The target was a DNA-binding MarR family transcriptional regulator from Curtobacterium.

Target sequence: MAEDGERVPGGVLLLASVNRLRVAETMLQNRARGRMGLKANDFQTVQFLAAREAADAPARAADLAETLGVSSAAATMTIDRLVARGFAVREPDPDDRRSRIVRLTTAGQHSLTGAYEDLPAAVQELLDAVPAEEAERIAALATAVQEVVDRTATDSSTPTE

Starting binder sequence: MSPEEREEFKRIFREALEKQERYKRRLARYRAEYERNPTEEARRKLAFMEFVVAVADILIFILRLLGLYWASQ

The predicted pose of the binder on its target:
């Protein structure tokens, strides 16, 4: 039986929980990356493209560079490697003829899904099982945190040295 | 997944991506501020923003897994 001799502030509990999730996420991503045989930036790019595909939000090399914090040249080189491997394809951007969008191929999508094994289905099943009352309480907390974030942004005018 | 559920998922995911990008830019700004002037207030603002970005990253990871699941159906 675990001893809890001191009250732990709610923020400390949240930080600890988020940290445990980050560690788990890192382990899962490293395992998936190893299964795909990709370098870190290549794997992150595949995941970036998968997210943009699922969100129906087409991506450009500039978006990748901004998201990964790398140069435009580095983003282009990563995309070139993925295209050569059959995981990505460049298509003309119908809204800007000076630009191309980058999409994940069916092969890239399947490889990424397989790299996570049963995890996608397990997460869907977990979320399906969350009772509505629990979801509502979590949503209320998320809203309260968002309000703090918004106030912190407006307080950035405080002088600093 | 119904067409209505699919559109709602896309909307949620798009909003989450936009928020993640906005929060990461703010984190970069707060980190630079702390590096220039490492006050306790700057440290606290940086730590809070790191927490916010970590939560956003976890949410995006979960949304990606759900997207992979539904794409494979």
């Amino acid at each position: 039986m675990a001893e809890d001799g001191e009250r732990v502030p709610g923020g400390v509990l949240l930080l600890a929980s988020v940290n445990r999730l980050r560690v788990a996420e890192t382990m899962l991503q490293n395992r998936a990356r190893g299964r795909m045989g990709l370098k870190a930036n290549d794997f992150q790019t595949v995941q970036f493209l998968a997210a943009r595909e699922a969100a129906d939000a087409p991506a450009r090399a500039a978006d990748l560079a901004e998201t990964l914090g790398v140069s435009s040249a580095a983003a282009t080189m990563t995309i070139d490697r993925l295209v050569a491997r059959g995981f990505a394809v460049r298509e003309p951007d119908p809204d800007d003829r000076r630009s191309r969008i980058v999409r994940l191929t069916t092969a890239g999508q399947h490889s990424l899904t397989g790299a996570y094994e049963d995890l996608p289905a397990a997460v869907q099943e977990l979320l399906d099982a969350v009772p509505a009352e629990e979801a509502e309480r979590i949503a209320a907390l998320a809203t309260a945190v968002q309000e703090v974030v918004d106030r912190t942004a407006t307080d950035s005018s405080t002088p600093t040295e | 997944m119904s067409p209505e559920e699919r559109e709602e998922f896309k909307r949620i995911f798009r909003e989450a991506l936009e928020k993640q990008e906005r929060y990461k830019r703010r984190l970069a700004r707060y980190r630079a501020e702390y590096e220039r002037n490492p006050t306790e207030e700057a440290r606290r603002k940086l730590a809070f923003m790191e927490f916010v970005v970590a939560v956003a990253d976890i949410l995006i990871f979960i949304l990606r897994l759900l997207g992979l699941y539904w794409a494979s159906q």

All structures and binding effects described here were computed, and none has been checked by experiment.

## Trial 1: Phe48 and Gly67

Histidine in place of Phe48, with alanine in place of Gly67, was predicted to weaken binding. Both sat on the binder's second helix. Phe48 had rested against the target's Val148 and Val149, whereas histidine found no lasting partner. Position 67 only grazed the target's Ala54 either way. A more polar ring may have suited the valines poorly, though the changes were not separated and contacts elsewhere also disappeared. Neither was kept.

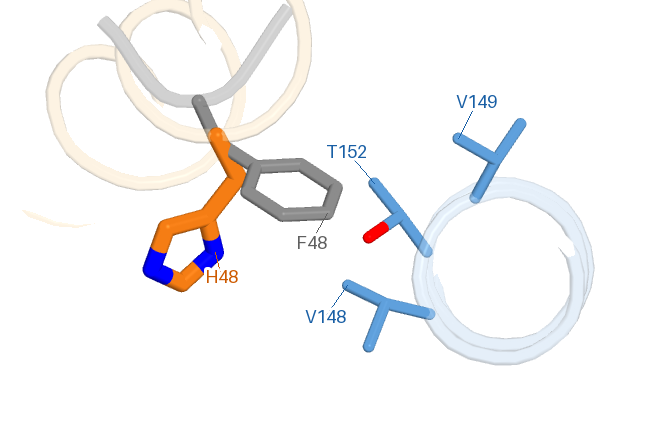
Histidine (orange) in place of the binder's Phe48 (gray), with the target's Val148, Val149 and Thr152 in blue. Only one of the repeated predictions is pictured each time, with dashes for its possible hydrogen bonds; the description keeps to bonds found in a majority of the models.

## Trial 2: Ile62

The change was arginine in place of Ile62, and the modelled hold on the target was far looser. This second-helix isoleucine had lightly touched the target's Val123 and Leu127. With arginine, the binder could not be placed reliably, so there were no new contacts to interpret. Plausibly, a long, charged side chain could not be accommodated beside that hydrophobic surface. The starting design remained the best design so far.

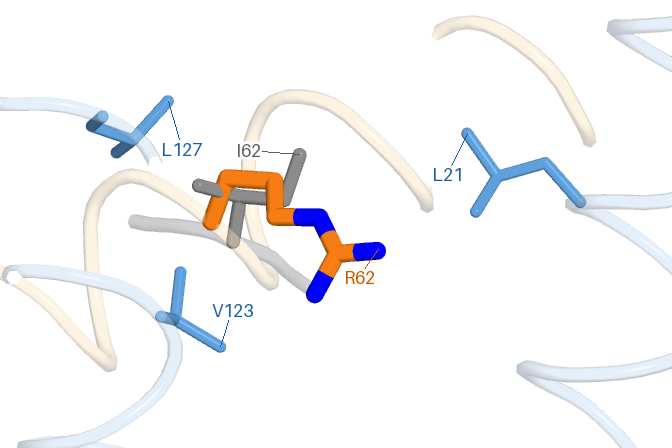
Arginine in place of the binder's Ile62, with the target's Leu21, Val123 and Leu127.

## Trial 3: Phe9 and Phe48

The variant with methionine in place of Phe9 and tyrosine in place of Phe48 was expected to bind much less tightly than the best design so far. On the first helix, position 9 lost its faint contact with the target's Ala54. Tyr48 only brushed the target's Val148, where phenylalanine had engaged both valines. The binder also lost contacts with the target's Asp56 and Gln146. Tyrosine's hydroxyl may have been unwelcome by the valines, but methionine could equally have been responsible. Both were dropped.

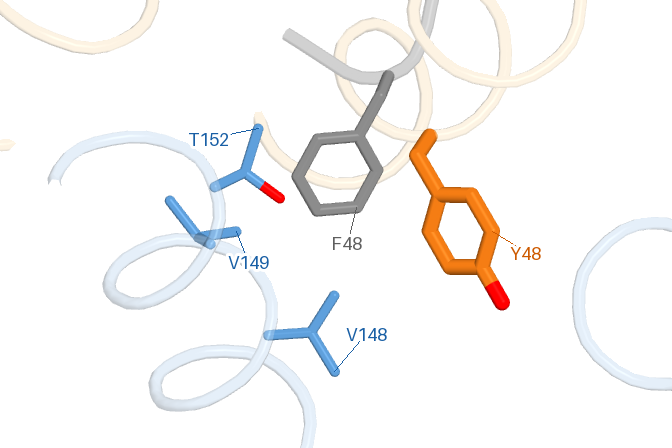
Tyrosine in place of the binder's Phe48, with the target's Val148, Val149 and Thr152.

## Trial 4: Lys10 and Lys45

Tyrosine in place of Lys10, together with threonine in place of Lys45, was a predicted step back from the best design so far. Lys10, on the first helix, had leaned on the target's loop residue Asp56. Tyrosine kept that contact and added the target's Ala54, while position 45 stayed unengaged. Elsewhere, some packing was gained and the binder's Arg64 lost its hydrogen bond to the target's Gln47. These mixed contacts did not explain the decline, although removing a positive charge near an aspartate may have contributed. The pair was discarded.

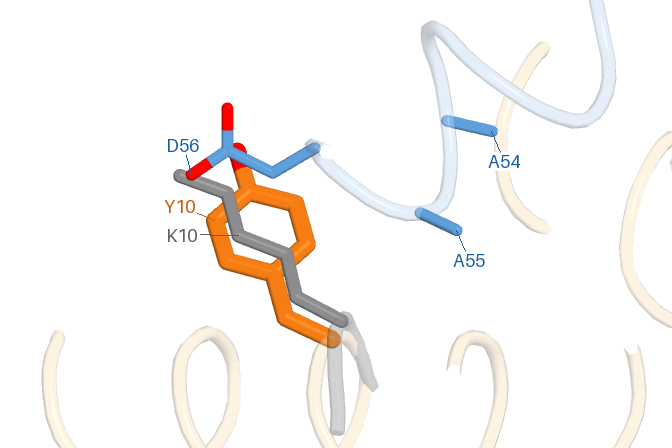
Tyrosine in place of the binder's Lys10, with the target's Ala54, Ala55 and Asp56.

## Trial 5: Phe13 and Glu21

Methionine in place of Phe13, with glutamine in place of Glu21, strengthened predicted binding. Both sat on the first helix. Methionine covered the same target residues as phenylalanine had: Ala51, Ala54 and Ala55. Position 21 went from grazing the target's Thr67 to grazing its Arg52 and Glu66, and the binder's Arg26 gained contact with the target's Ala153.

Flexible methionine may have fitted the alanines better, or neutral glutamine may have eased repulsion near the target's Glu66. Neither could be credited alone, and both were carried forward in the new best design so far.

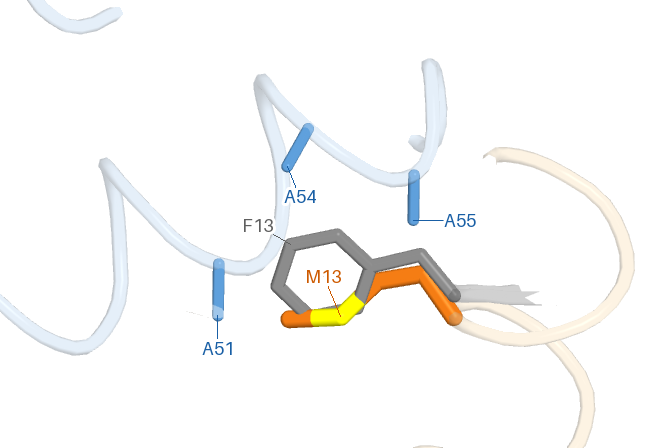
Methionine in place of the binder's Phe13, with the target's Ala51, Ala54 and Ala55.

## Trial 6: Tyr30

With phenylalanine in place of Tyr30, the computed hold was neither appreciably tighter nor looser. This first-helix tyrosine had only skimmed the target's Thr152, and phenylalanine made no persistent contact. The hydroxyl apparently contributed little, and the change was not kept.

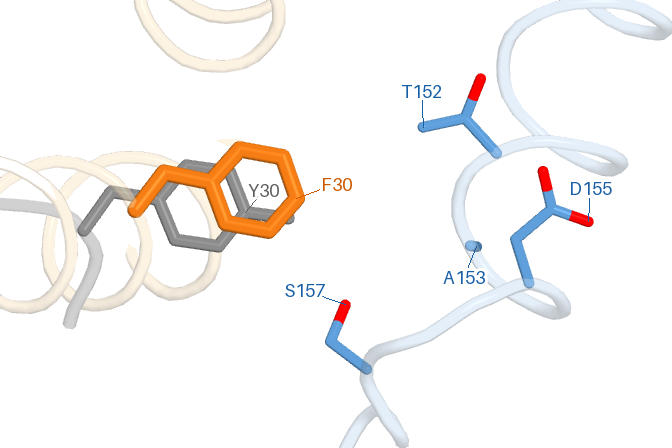
Phenylalanine in place of the binder's Tyr30, with the target's Thr152, Ala153, Asp155 and Ser157.

## Trial 7: Tyr23 and Phe48

The variant with lysine in place of Tyr23 and methionine in place of Phe48 was expected to bind about as well as the best design so far. The two original rings, one from each helix, had both touched the target's Val149. Methionine maintained that contact and lysine did not. This suggested that position 48 could do without an aromatic ring, and that Tyr23's contact was expendable in this pairing. Neither change was adopted.

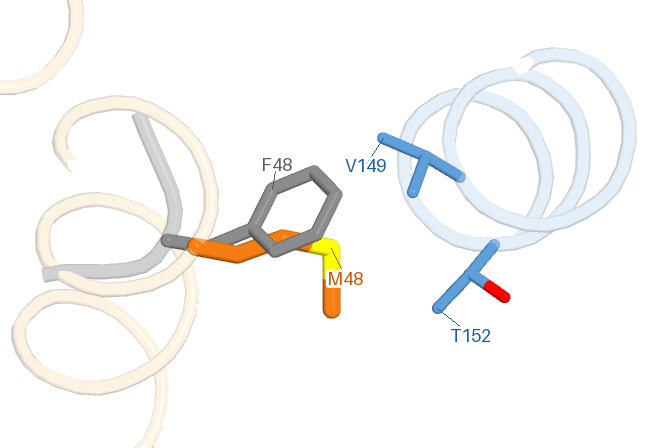
Methionine in place of the binder's Phe48, with the target's Val149 and Thr152.

## Trial 8: Lys19 and Phe61

Leucine in place of Lys19, together with leucine in place of Phe61, was a predicted regression. Position 19, on the first helix, gave up a marginal contact with the target's Gln146. On the second helix, Phe61 had spanned the target's Glu25, Leu28, Gln29 and Tyr116, while leucine reached only Glu25 and Tyr116. The binder's Ile58 and Leu68 lost some packing too. The smaller side chain probably underfilled a broad site, though an effect from position 19 could not be excluded. Both original residues stayed.

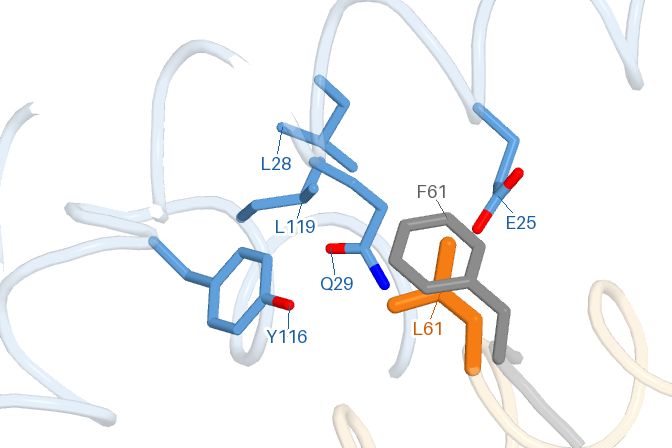
Leucine in place of the binder's Phe61, with the target's Glu25, Leu28, Gln29, Tyr116 and Leu119.

## Trial 9: Met49

Leucine in place of Met49 left predicted binding essentially unchanged. Neither side chain at this second-helix position engaged the target consistently, so exchanging one hydrophobic residue for another presumably gave the interface nothing new. Methionine was retained.

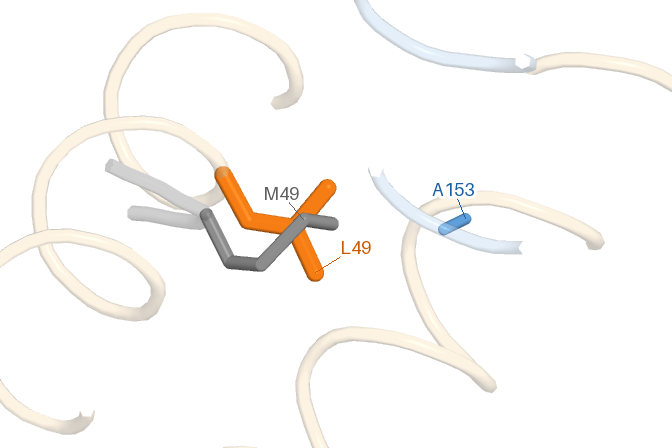
Leucine in place of the binder's Met49, with the target's Ala153.

## Trial 10: Arg64

The change was isoleucine in place of Arg64, and the modelled hold became tighter. From the second helix, arginine had hydrogen-bonded to the target's Gln47 and lain against Gln47, Ala50 and Ala51. Isoleucine gave up the hydrogen bond and Ala50 but kept the other packing. The binder's Leu17 gained contact with the target's Arg52, while the binder's Ile58 and Leu68 lost contact with the target's Val18 and Tyr116, respectively.

A compact hydrophobic residue may have suited this alanine-rich surface because covering a charge can cost more than a hydrogen bond repays. Ile64 joined Met13 and Gln21 in the best design so far.

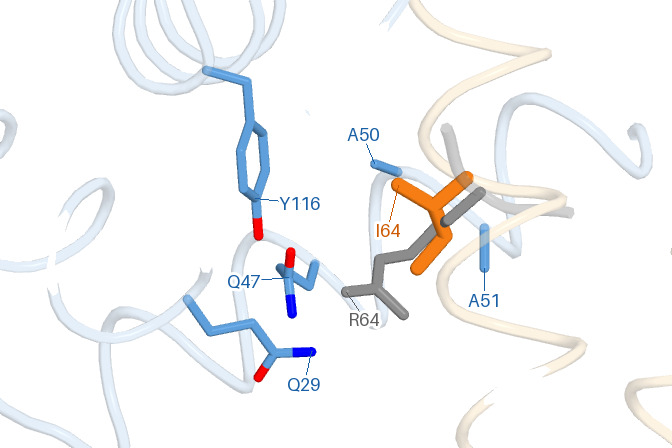
Isoleucine in place of the binder's Arg64, with the target's Gln29, Gln47, Ala50, Ala51 and Tyr116.

## Trial 11: Phe48

The variant with leucine in place of Phe48 was expected to bind about as tightly as the best design so far. Leucine lost the ring's contact with the target's Val149 and found no stable substitute. That contact therefore seemed dispensable, so its loss alone probably did not explain the histidine and tyrosine results. Phe48 stayed.

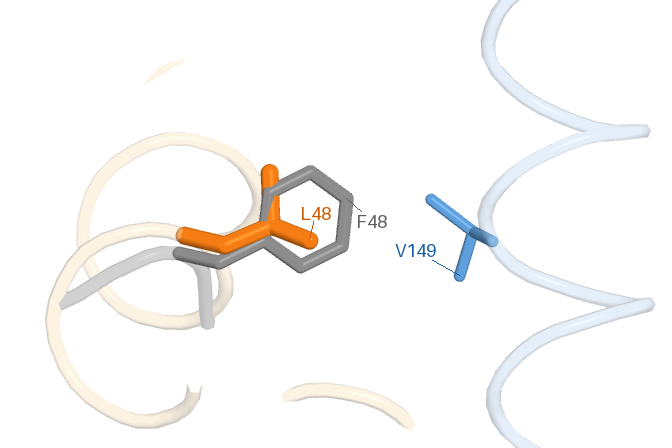
Leucine in place of the binder's Phe48, with the target's Val149.

## Trial 12: Arg26 and Ala54

Alanine in place of Arg26, together with aspartate in place of the binder's Ala54, gave no real change in predicted binding. Shortening the first-helix arginine removed a hydrogen bond to the backbone of the target's Val149 and contact with its Ala153. On the second helix, Asp54 kept alanine's packing against the target's Arg22 and added a salt bridge to it. The gain and loss may have cancelled, or both may have been small. Neither change was carried forward.

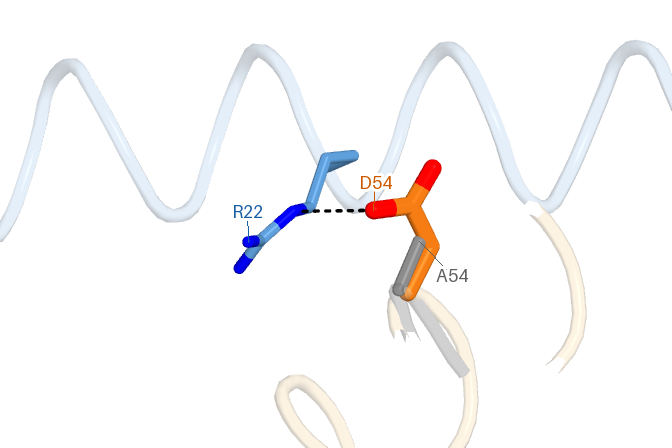
Aspartate in place of the binder's Ala54, with the target's Arg22.

## Trial 13: Tyr30 and Ala54

With phenylalanine in place of Tyr30 and aspartate in place of the binder's Ala54, the computed hold was about the same. Position 30 lost its light touch on the target's Thr152, and Asp54 again formed a salt bridge with the target's Arg22. The binder's Arg14 lost its hydrogen bond to the backbone of the target's Asp56. Since Phe30 alone had been neutral earlier, the salt bridge seemed to offer little net benefit, perhaps because charged groups must shed water to pair. The pair was set aside.

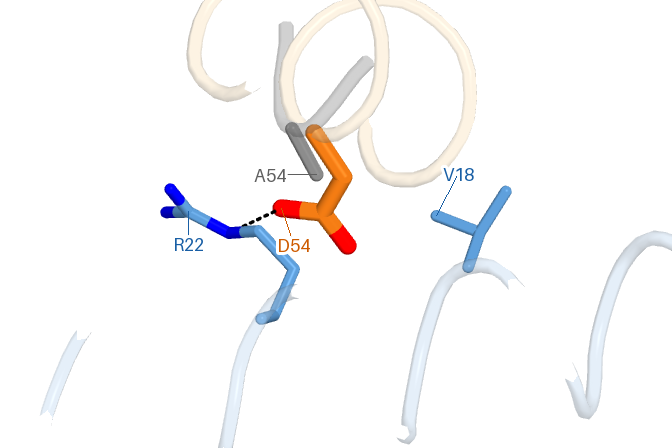
Aspartate in place of the binder's Ala54, with the target's Val18 and Arg22.

## Trial 14: Phe48 and Trp70

The variant with leucine in place of Phe48 and tyrosine in place of Trp70 was expected to bind roughly as well as the best design so far. Position 48 traded the target's Val149 for a glancing contact with its Thr152. Near the end of the second helix, Trp70 had both covered and hydrogen-bonded to the target's Gln124, which tyrosine merely brushed. That hydrogen bond apparently was not essential. Neither change was kept.

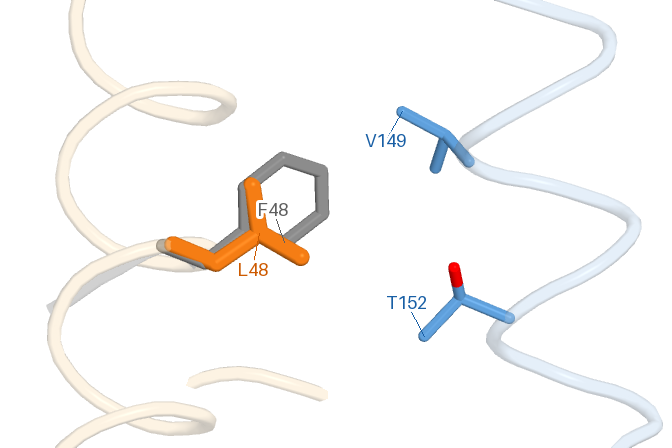
Leucine in place of the binder's Phe48, with the target's Val149 and Thr152.

## Trial 15: Tyr30 and Phe48

Phenylalanine in place of Tyr30, together with leucine in place of Phe48, was predicted to be level with the best design so far. Position 30's faint contact shifted from the target's Thr152 to its Ala153, and position 48 moved from the target's Val149 onto Thr152. Each change had been neutral alone, and this region seemed to accept several nonpolar arrangements. The original residues remained.

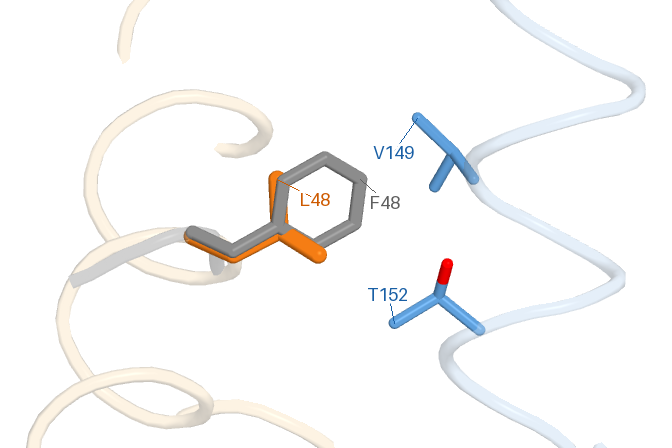
Leucine in place of the binder's Phe48, with the target's Val149 and Thr152.

## Trial 16: Arg25 and Ser72

Tyrosine in place of Arg25, with threonine in place of Ser72, left predicted binding about where it was. The first-helix arginine had formed a salt bridge with the target's Glu66, whereas tyrosine made no sustained contact. Position 72 skimmed the target's Thr113 either way. Elsewhere, the binder's Leu17 lost contact with the target's Arg52, and the binder's Lys10 gained a salt bridge to the target's Asp56, possibly offsetting the losses. Neither change was adopted.

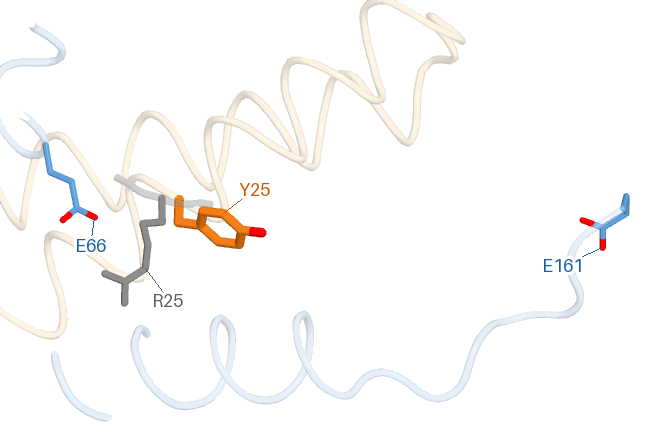
Tyrosine in place of the binder's Arg25, with the target's Glu66 and Glu161.

## The resulting design

The best design overall came from trial 10, with methionine in place of Phe13, glutamine in place of Glu21 and isoleucine in place of Arg64. It was predicted to bind far better than the starting design, with a confidently modelled interface.

Final binder sequence: MSPEEREEFKRIMREALEKQQRYKRRLARYRAEYERNPTEEARRKLAFMEFVVAVADILIFILILLGLYWASQ

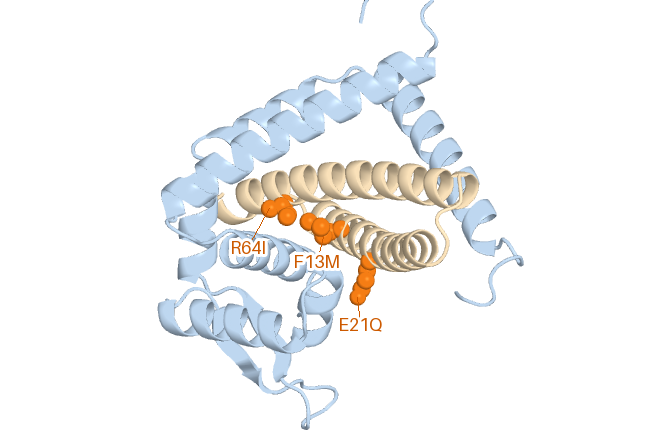
The whole final complex, with the target in pale blue, the binder in pale orange and the side chains that differ from the start as orange spheres.

## What the predictions favored

The predictions favored a largely hydrophobic second helix. The binder's Phe51, Val55 and Ile58 covered the target's Leu15, Val18, Leu21 and Arg22, while its Leu65, Leu66, Leu68 and Tyr69 lined the target's stretch from Leu112 to Leu127. These positions were never varied, so their roles rested on modelled contacts alone.

The clearest preferences were for isoleucine over arginine at binder positions 62 and 64, facing the target's Val123 and Leu127 and its Gln47 and Ala51, respectively. Paired changes also supported a large aromatic at binder position 61. On the first helix, they supported Met13 against the target's alanine patch together with Gln21, which hydrogen-bonded to the target's Glu66 in the final model. Binder position 48 accepted phenylalanine, leucine or methionine.

Above all, the predictions argued against arginine at binder position 62. Histidine or tyrosine at 48, tyrosine at 10 and leucine at 61 were also suspect, though each was tried only alongside another change. An added salt bridge to the target's Arg22 brought no predicted gain, and nonpolar fit generally appeared to matter more than any single polar contact.